Antibody mutations against ribosomal protein uL10

Target, large ribosomal subunit protein uL10 from Alphaproteobacteria: MDRSQKTELVSHMREALQQAKVVVVTQQLGLSVAEATTLRRQMREAQAEFKVLKNTLAQIAVKDTPLEGMSSLFKGPTAIAFSQDPVGAAKAAAKFAEKNDKLVIIGGFMDGQLLSPAAVKALATLPSLDELRSTLIALVMAPATKLAILAKEPAARLARVLSAKGAV

Starting antibody Fv: VH: QVQLVQSGAEVKKPGASVKVSCKASGYTFTDDVIHWVRQAPGQGLEWVGWINPENGDTFYAQKFRGRVTMTRDTSISTAYMELSRLRSDDTAVYYCARMERKSHPVDLDYWGRGTLVTVSS VL: QAVLTQPPSVSGAPGQRVTISCTGSSSNIGAGQRVHWYQQLPGTAPKLLIYGNDERPSGVPDRFSGSKSGTSASLAITGLQAEDEADYYCQSREDGSVGQVFGGGTQLTVL

In silico complex, binder last:
Amino acid sequence: MDRSQKTELVSHMREALQQAKVVVVTQQLGLSVAEATTLRRQMREAQAEFKVLKNTLAQIAVKDTPLEGMSSLFKGPTAIAFSQDPVGAAKAAAKFAEKNDKLVIIGGFMDGQLLSPAAVKALATLPSLDELRSTLIALVMAPATKLAILAKEPAARLARVLSAKGAV
Amino acid sequence: QVQLVQSGAEVKKPGASVKVSCKASGYTFTDDVIHWVRQAPGQGLEWVGWINPENGDTFYAQKFRGRVTMTRDTSISTAYMELSRLRSDDTAVYYCARMERKSHPVDLDYWGRGTLVTVSS
Amino acid sequence: QAVLTQPPSVSGAPGQRVTISCTGSSSNIGAGQRVHWYQQLPGTAPKLLIYGNDERPSGVPDRFSGSKSGTSASLAITGLQAEDEADYYCQSREDGSVGQVFGGGTQLTVL
């Protein structure tokens, strides 16, 4: 990849990461071709993007952005998962890592806050946007009192709670 | 039969470097990851790092970063671990061990016999 | 300051059951990290004994079993035999790292 192609890739990634609701950083211990294919499929099902990027390019992509706190995560053989759904990337990564130790969640970023591995895993337990929409449709067919229980929390509030829980 | 054949014992002086080799056979070398683990005399196992021969990716234990370099030569199915600026407490048996990539757990299923590195003045 | 703590030694008579503990913390075993066990016979390289907490590789007798609970793991050996006299190591890792950690090892003596 020449200088021009690297510059264009970094610019694209810089924009994409800033538009994402959640960014998850992972490391890999040599996934097989079949496992990598499964992971990419699971990412697509969660409406998440999954990119392998050299750490130096990833650090440039987050430099001078609100995501700059992520720079410390880019060590070793990393890959980046990100999604517009506030939990999609975390769910896909956690689901795969639960069954395959060769993918390791090393951290994440949500709404200005750095997430620990524990915080990303906790985020993964929350309903996705599509799951919340399906639940709302089912409750419209049920007594109205159940609608008062469902409330969407802003992603920032969820990230702060999860960061505090996972922080040392 | 999966087999990891390691280079012979080495005697080095403090400040020198050593390069240990690990030749794999019985499987496709680039399919699986090689870990390096050392054991000082009368002591337990200590993880040094791993290399993925497919792409050359490495990850080292913090204690060894800056002193260890892991490489491979895929044409001869051989992994290498080089440790520099040797000290007397680097005296140990150095093992290579395979992590099968098709396995889900991060376990070390085949081990070399080890290479004794002695660092003495 | 071992990340994974094992008793230095355990002993048992032939035919008895022994257990070897591997005590970690909320940052490794307690975070859901899997535990693997190795047997090292005198003068030999380690051999994989148990992987993924409780799985046995082909060729390992069913009298060896593993379990994990909370922040600790355990290796159980039933029907203890003289050939089981060896050092036993657990392996896991810190959550958020692809690096590996071994326990300090346990010397099993068959009486």

The site centres on target loops bearing Leu29, Pro77 and Asn100 to Lys102, flanked by strand residues such as Val104 and helix residues such as Lys121. Antibody residues carry H: (heavy) or L: (light), target residues have no prefix, and numbering is sequential along each chain. All structures and binding effects are model predictions, so experiments might show something different.

1. In CDR-H2, H:Trp50 rests against Leu29 and Pro77, while H:Glu54 makes no lasting contact. Should H:W50F/H:E54R be considered a downgrade from the starting design? Prediction: No, an upgrade, and it becomes the current lead. H:Phe50 keeps Leu29, H:Phe59 picks up Pro77 and H:Arg54 grazes Val33, although H:Arg101 lets go of Gly30 and Leu31. The smaller ring may fit this nonpolar patch better, but either mutation could be responsible.

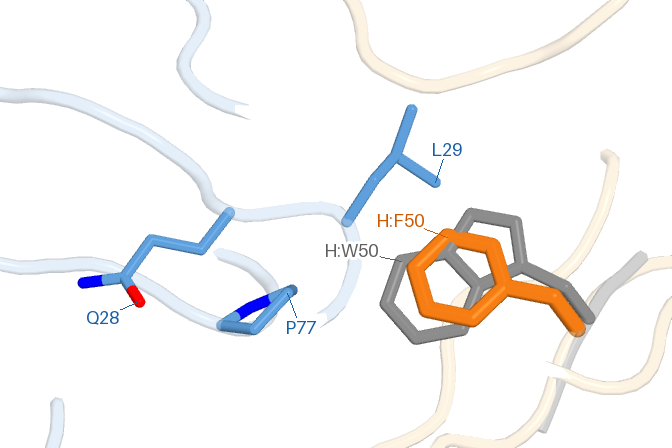
H:W50F with Gln28, Leu29 and Pro77, showing the old side chain in gray, the new in orange and target residues in blue. The close-ups each come from a single predicted structure, whose polar contacts are dashed; the discussion ignores those that don't recur across predictions.

2. H:Ser103 skims Glu35, Lys99 and Asn100, and L:Gln33 just reaches Lys121. Does H:S103L/L:Q33E leave the target bound more firmly than the current lead does? Prediction: No, less firmly. H:Leu103 lies against Asn100 and forms a backbone hydrogen bond with Asp101, but L:Glu33 finds no steady partner and L:Arg93 loses its packing against Asp101. Added bulk or negative charge may disturb this region.

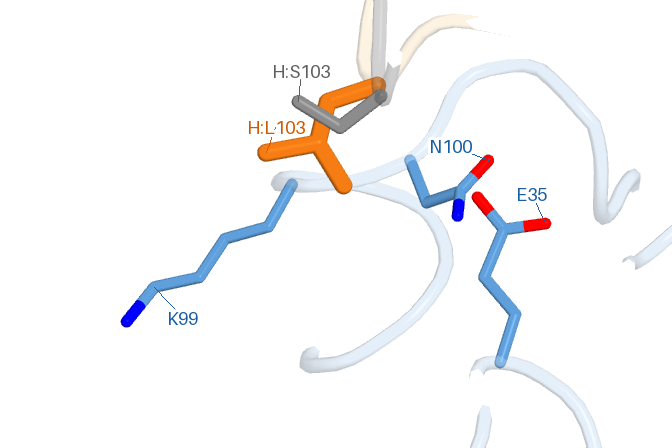
H:S103L with Glu35, Lys99 and Asn100.

3. In CDR-L3, L:Gly96 lightly contacts Val104 to Ile106 and Pro117, while L:Val98 nestles among Gln27, Leu29 and Val104. Is L:G96M/L:V98L a poorer binder than the current lead? Prediction: Yes, a far poorer binder. No reliable bound arrangement emerges. One or both larger side chains may crowd a loop already close to the target.

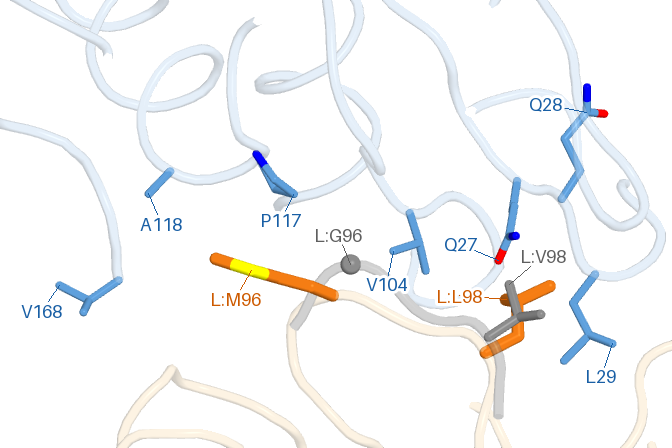
L:G96M/L:V98L with Gln27, Leu29, Val104 and Pro117.

4. H:Pro105 brushes Asp101. In CDR-L1, L:Arg34 lies against that aspartate, forms a salt bridge with it and hydrogen-bonds to the Glu98 backbone. Is H:P105Y/L:R34Y a downgrade from the current lead? Prediction: Yes, a large downgrade. The antibody cannot be placed with confidence. Losing the charge pair is a plausible cause, though the mutations are not separated here.

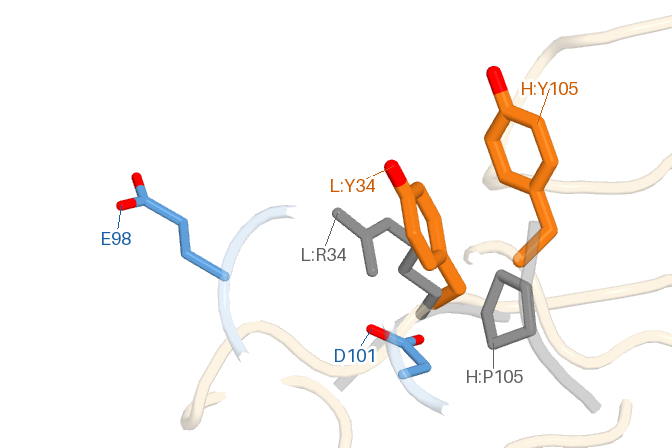
H:P105Y/L:R34Y overlaid on the earlier design's pose, with Glu98 and Asp101.

5. H:Asn52 in CDR-H2 makes only glancing contact with Gly30. Does H:N52S hold the target more firmly than the current lead? Prediction: No, less firmly. The serine has no consistent contact, and H:Phe59 comes away from Gly76 and Pro77. The asparagine may help shape the loop that presents this ring.

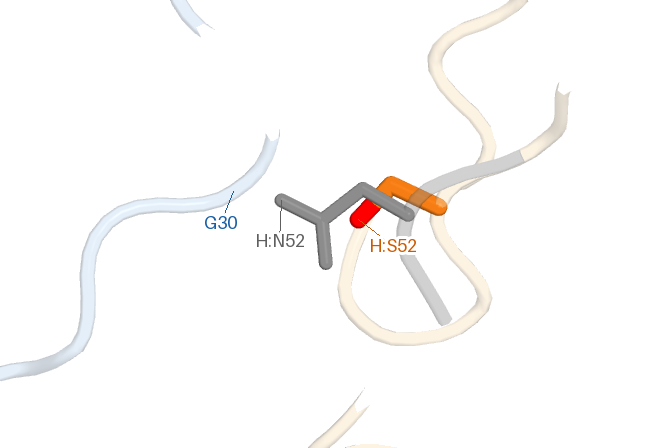
H:N52S with Gly30.

6. H:Arg54 grazes Val33, and H:Met99 in CDR-H3 leans on Leu29. Is H:R54Y/H:M99V a poorer binder than the current lead? Prediction: Yes, a poorer binder. Neither new residue engages the target steadily, although H:Arg101 and H:His104 gain contacts. Valine is probably too short to reach Leu29, but the tyrosine may also carry a cost.

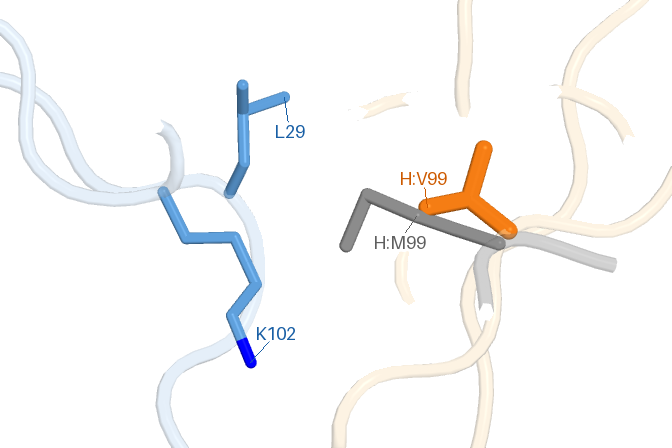
H:M99V with Leu29 and Lys102.

7. H:Val106, also in CDR-H3, sits against Leu29. Should H:V106D count as a downgrade from the current lead? Prediction: Yes, a severe downgrade. The modelled complex is too uncertain to read. Aspartate would likely pay heavily for shedding water beside a leucine that cannot offset its charge.

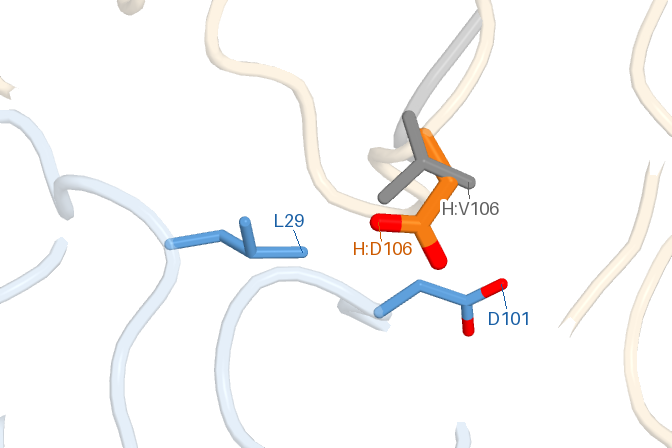
H:V106D overlaid on the earlier design's pose, with Leu29 and Asp101.

8. H:Met99 contacts Leu29, while L:Arg93 in CDR-L3 lies along Asp101 and hydrogen-bonds to its backbone. Does H:M99L/L:R93Y bind more firmly than the current lead? Prediction: No, far less firmly. L:Tyr93 still touches and hydrogen-bonds to Asp101, but H:Leu99 and H:Val106 are off Leu29, and H:Asp57 leaves Pro77. Despite new contacts elsewhere, the altered packing or the missing positive charge may explain the drop.

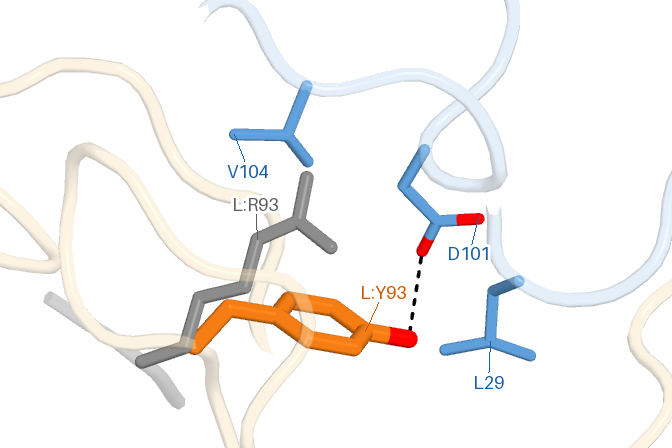
L:R93Y with Leu29, Asp101 and Val104.

9. H:Lys102 in CDR-H3 only just meets the target's own Lys102. Is H:K102L a poorer binder than the current lead? Prediction: Yes, a poorer binder. Leucine keeps the same marginal touch, so the contacts do not explain the result.

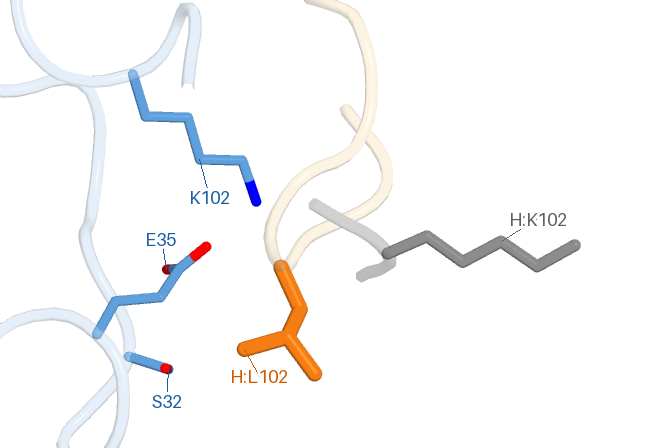
H:K102L with the target's Ser32, Glu35 and Lys102.

10. H:Asp57 in CDR-H2 rests on Pro77. Is H:D57W a downgrade from the current lead? Prediction: Yes, a large downgrade. Tryptophan covers both Pro77 and Val52, while L:Arg93 shifts its packing from Asp101 to Val104. The bulky ring may gain local contact at the expense of the overall fit.

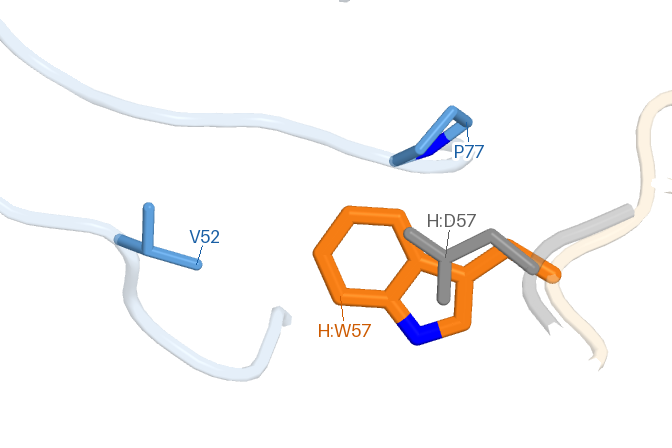
H:D57W with Val52 and Pro77.

11. H:Arg54 lightly touches Val33, and L:Arg93 holds Asp101 through packing and a backbone hydrogen bond. Does H:R54Y/L:R93Y leave the target bound more firmly than the current lead does? Prediction: No, far less firmly. No dependable placement is found. Together with round 8, this suggests that tyrosine replaces L:Arg93 poorly beside acidic Asp101, although neither round isolates it.

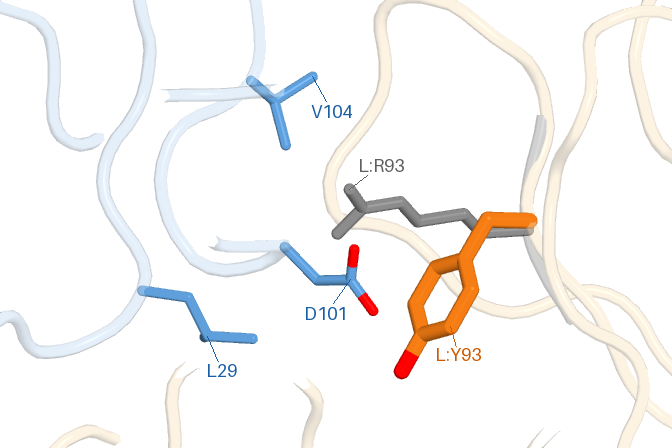
L:R93Y with Leu29, Asp101 and Val104.

12. In CDR-H3, H:Arg101 now merely skims Lys102, and H:Pro105 brushes Asp101. Is H:R101Y/H:P105Y a poorer binder than the current lead? Prediction: No, it is a better binder, and both mutations carry forward. H:Tyr101 hydrogen-bonds to the Lys99 backbone and lies against Asn100 and Lys102, while H:Tyr105 remains marginal. A neutral ring may suit this lysine-rich stretch better than arginine, though neither mutation is tested alone. Tolerance of H:Tyr105 here also points toward L:R34Y as the trouble in round 4.

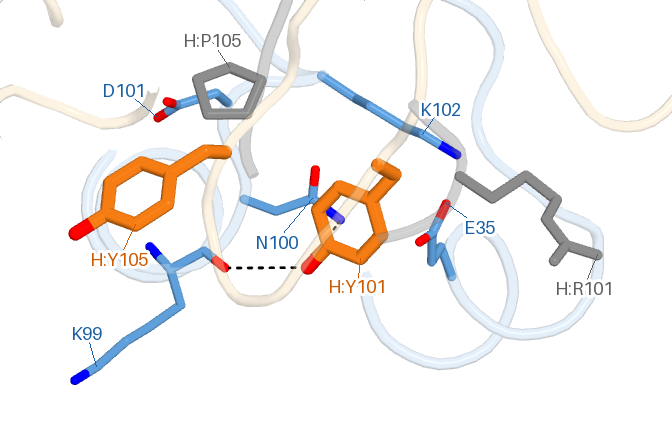
H:R101Y/H:P105Y with Glu35 and Lys99 to Lys102, the earlier antibody overlaid on the variant's pose.

13. H:Tyr105 has only a faint contact with Asp101. Should H:Y105T be considered a downgrade from the current lead? Prediction: No, an upgrade, and it takes over as the current lead. Threonine hydrogen-bonds to Asp101 and L:Arg93 gains a salt bridge there, while H:Val106 stops packing against it. A hydroxyl on a short side chain seems better placed to meet the aspartate.

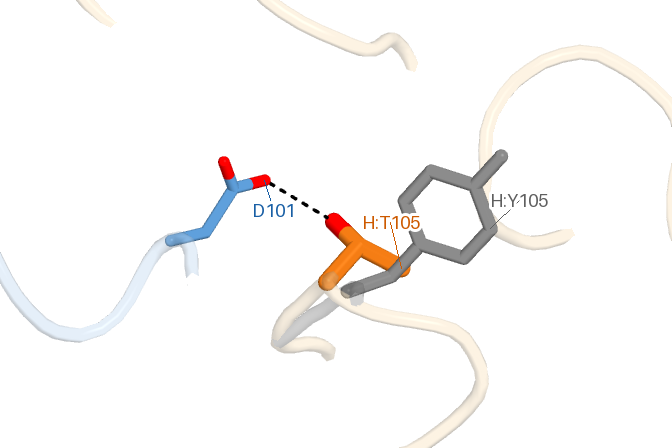
H:Y105T with Asp101.

14. L:Val98 fits against Gln27, Leu29 and Val104, and its backbone hydrogen-bonds to Gln27. Does L:V98I bind more firmly than the current lead? Prediction: No, about as firmly, so valine stays. Isoleucine preserves these contacts and adds Pro77. The extra carbon appears to fit without bringing a clear benefit.

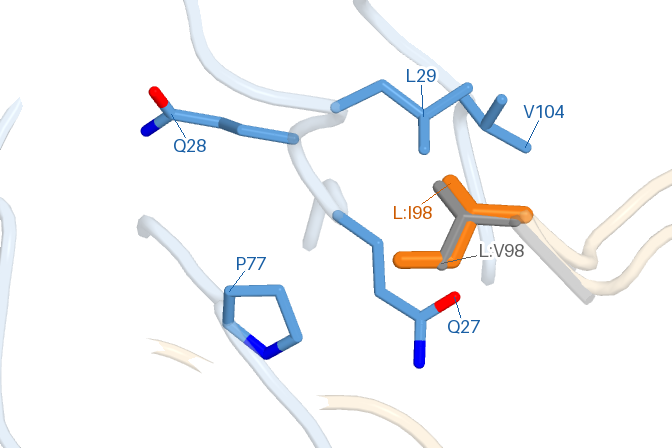
L:V98I with Gln27, Leu29, Pro77 and Val104.

The best design carries H:W50F/H:E54R/H:R101Y/H:P105T. It is predicted to bind far better than the start, with a confidently modelled interface.

Final sequence: VH: QVQLVQSGAEVKKPGASVKVSCKASGYTFTDDVIHWVRQAPGQGLEWVGFINPRNGDTFYAQKFRGRVTMTRDTSISTAYMELSRLRSDDTAVYYCARMEYKSHTVDLDYWGRGTLVTVSS VL: QAVLTQPPSVSGAPGQRVTISCTGSSSNIGAGQRVHWYQQLPGTAPKLLIYGNDERPSGVPDRFSGSKSGTSASLAITGLQAEDEADYYCQSREDGSVGQVFGGGTQLTVL

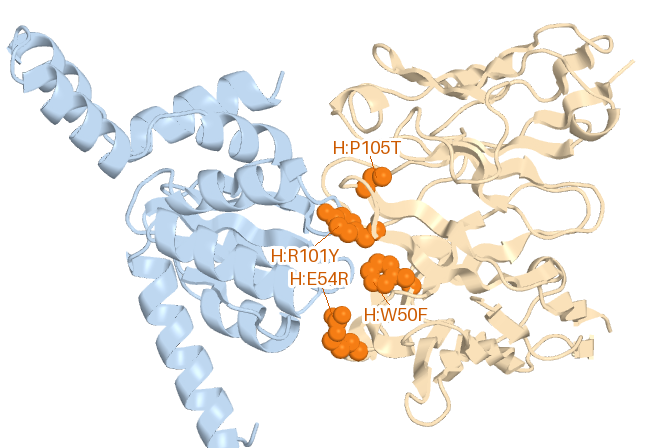
The whole final complex, with the target in pale blue, the antibody in pale orange and side chains that differ from the start as orange spheres.

The predictions favor surrounding Asp101 with positive charges and hydrogen-bond partners: L:Arg34, L:Arg93, a compact H:Thr105 and the backbone of H:His104. Next to these, aromatic H:Tyr101 engages Lys99, Asn100 and Lys102, while acidic L:Asp95 pairs with Lys121.

Around Leu29 and Pro77, they favor nonpolar side chains, supplied by H:Phe50, H:Phe59, H:Met99 and valine or isoleucine at L:98. They also favor keeping H:Asn52 and H:Lys102, despite their scant contact.

They argue against aspartate at H:106 and tryptophan at H:57. Less certainly, because those mutations come in pairs, they disfavor replacing L:Arg34 or L:Arg93 with tyrosine, shortening H:Met99, or enlarging L:Gly96 and L:Val98 together.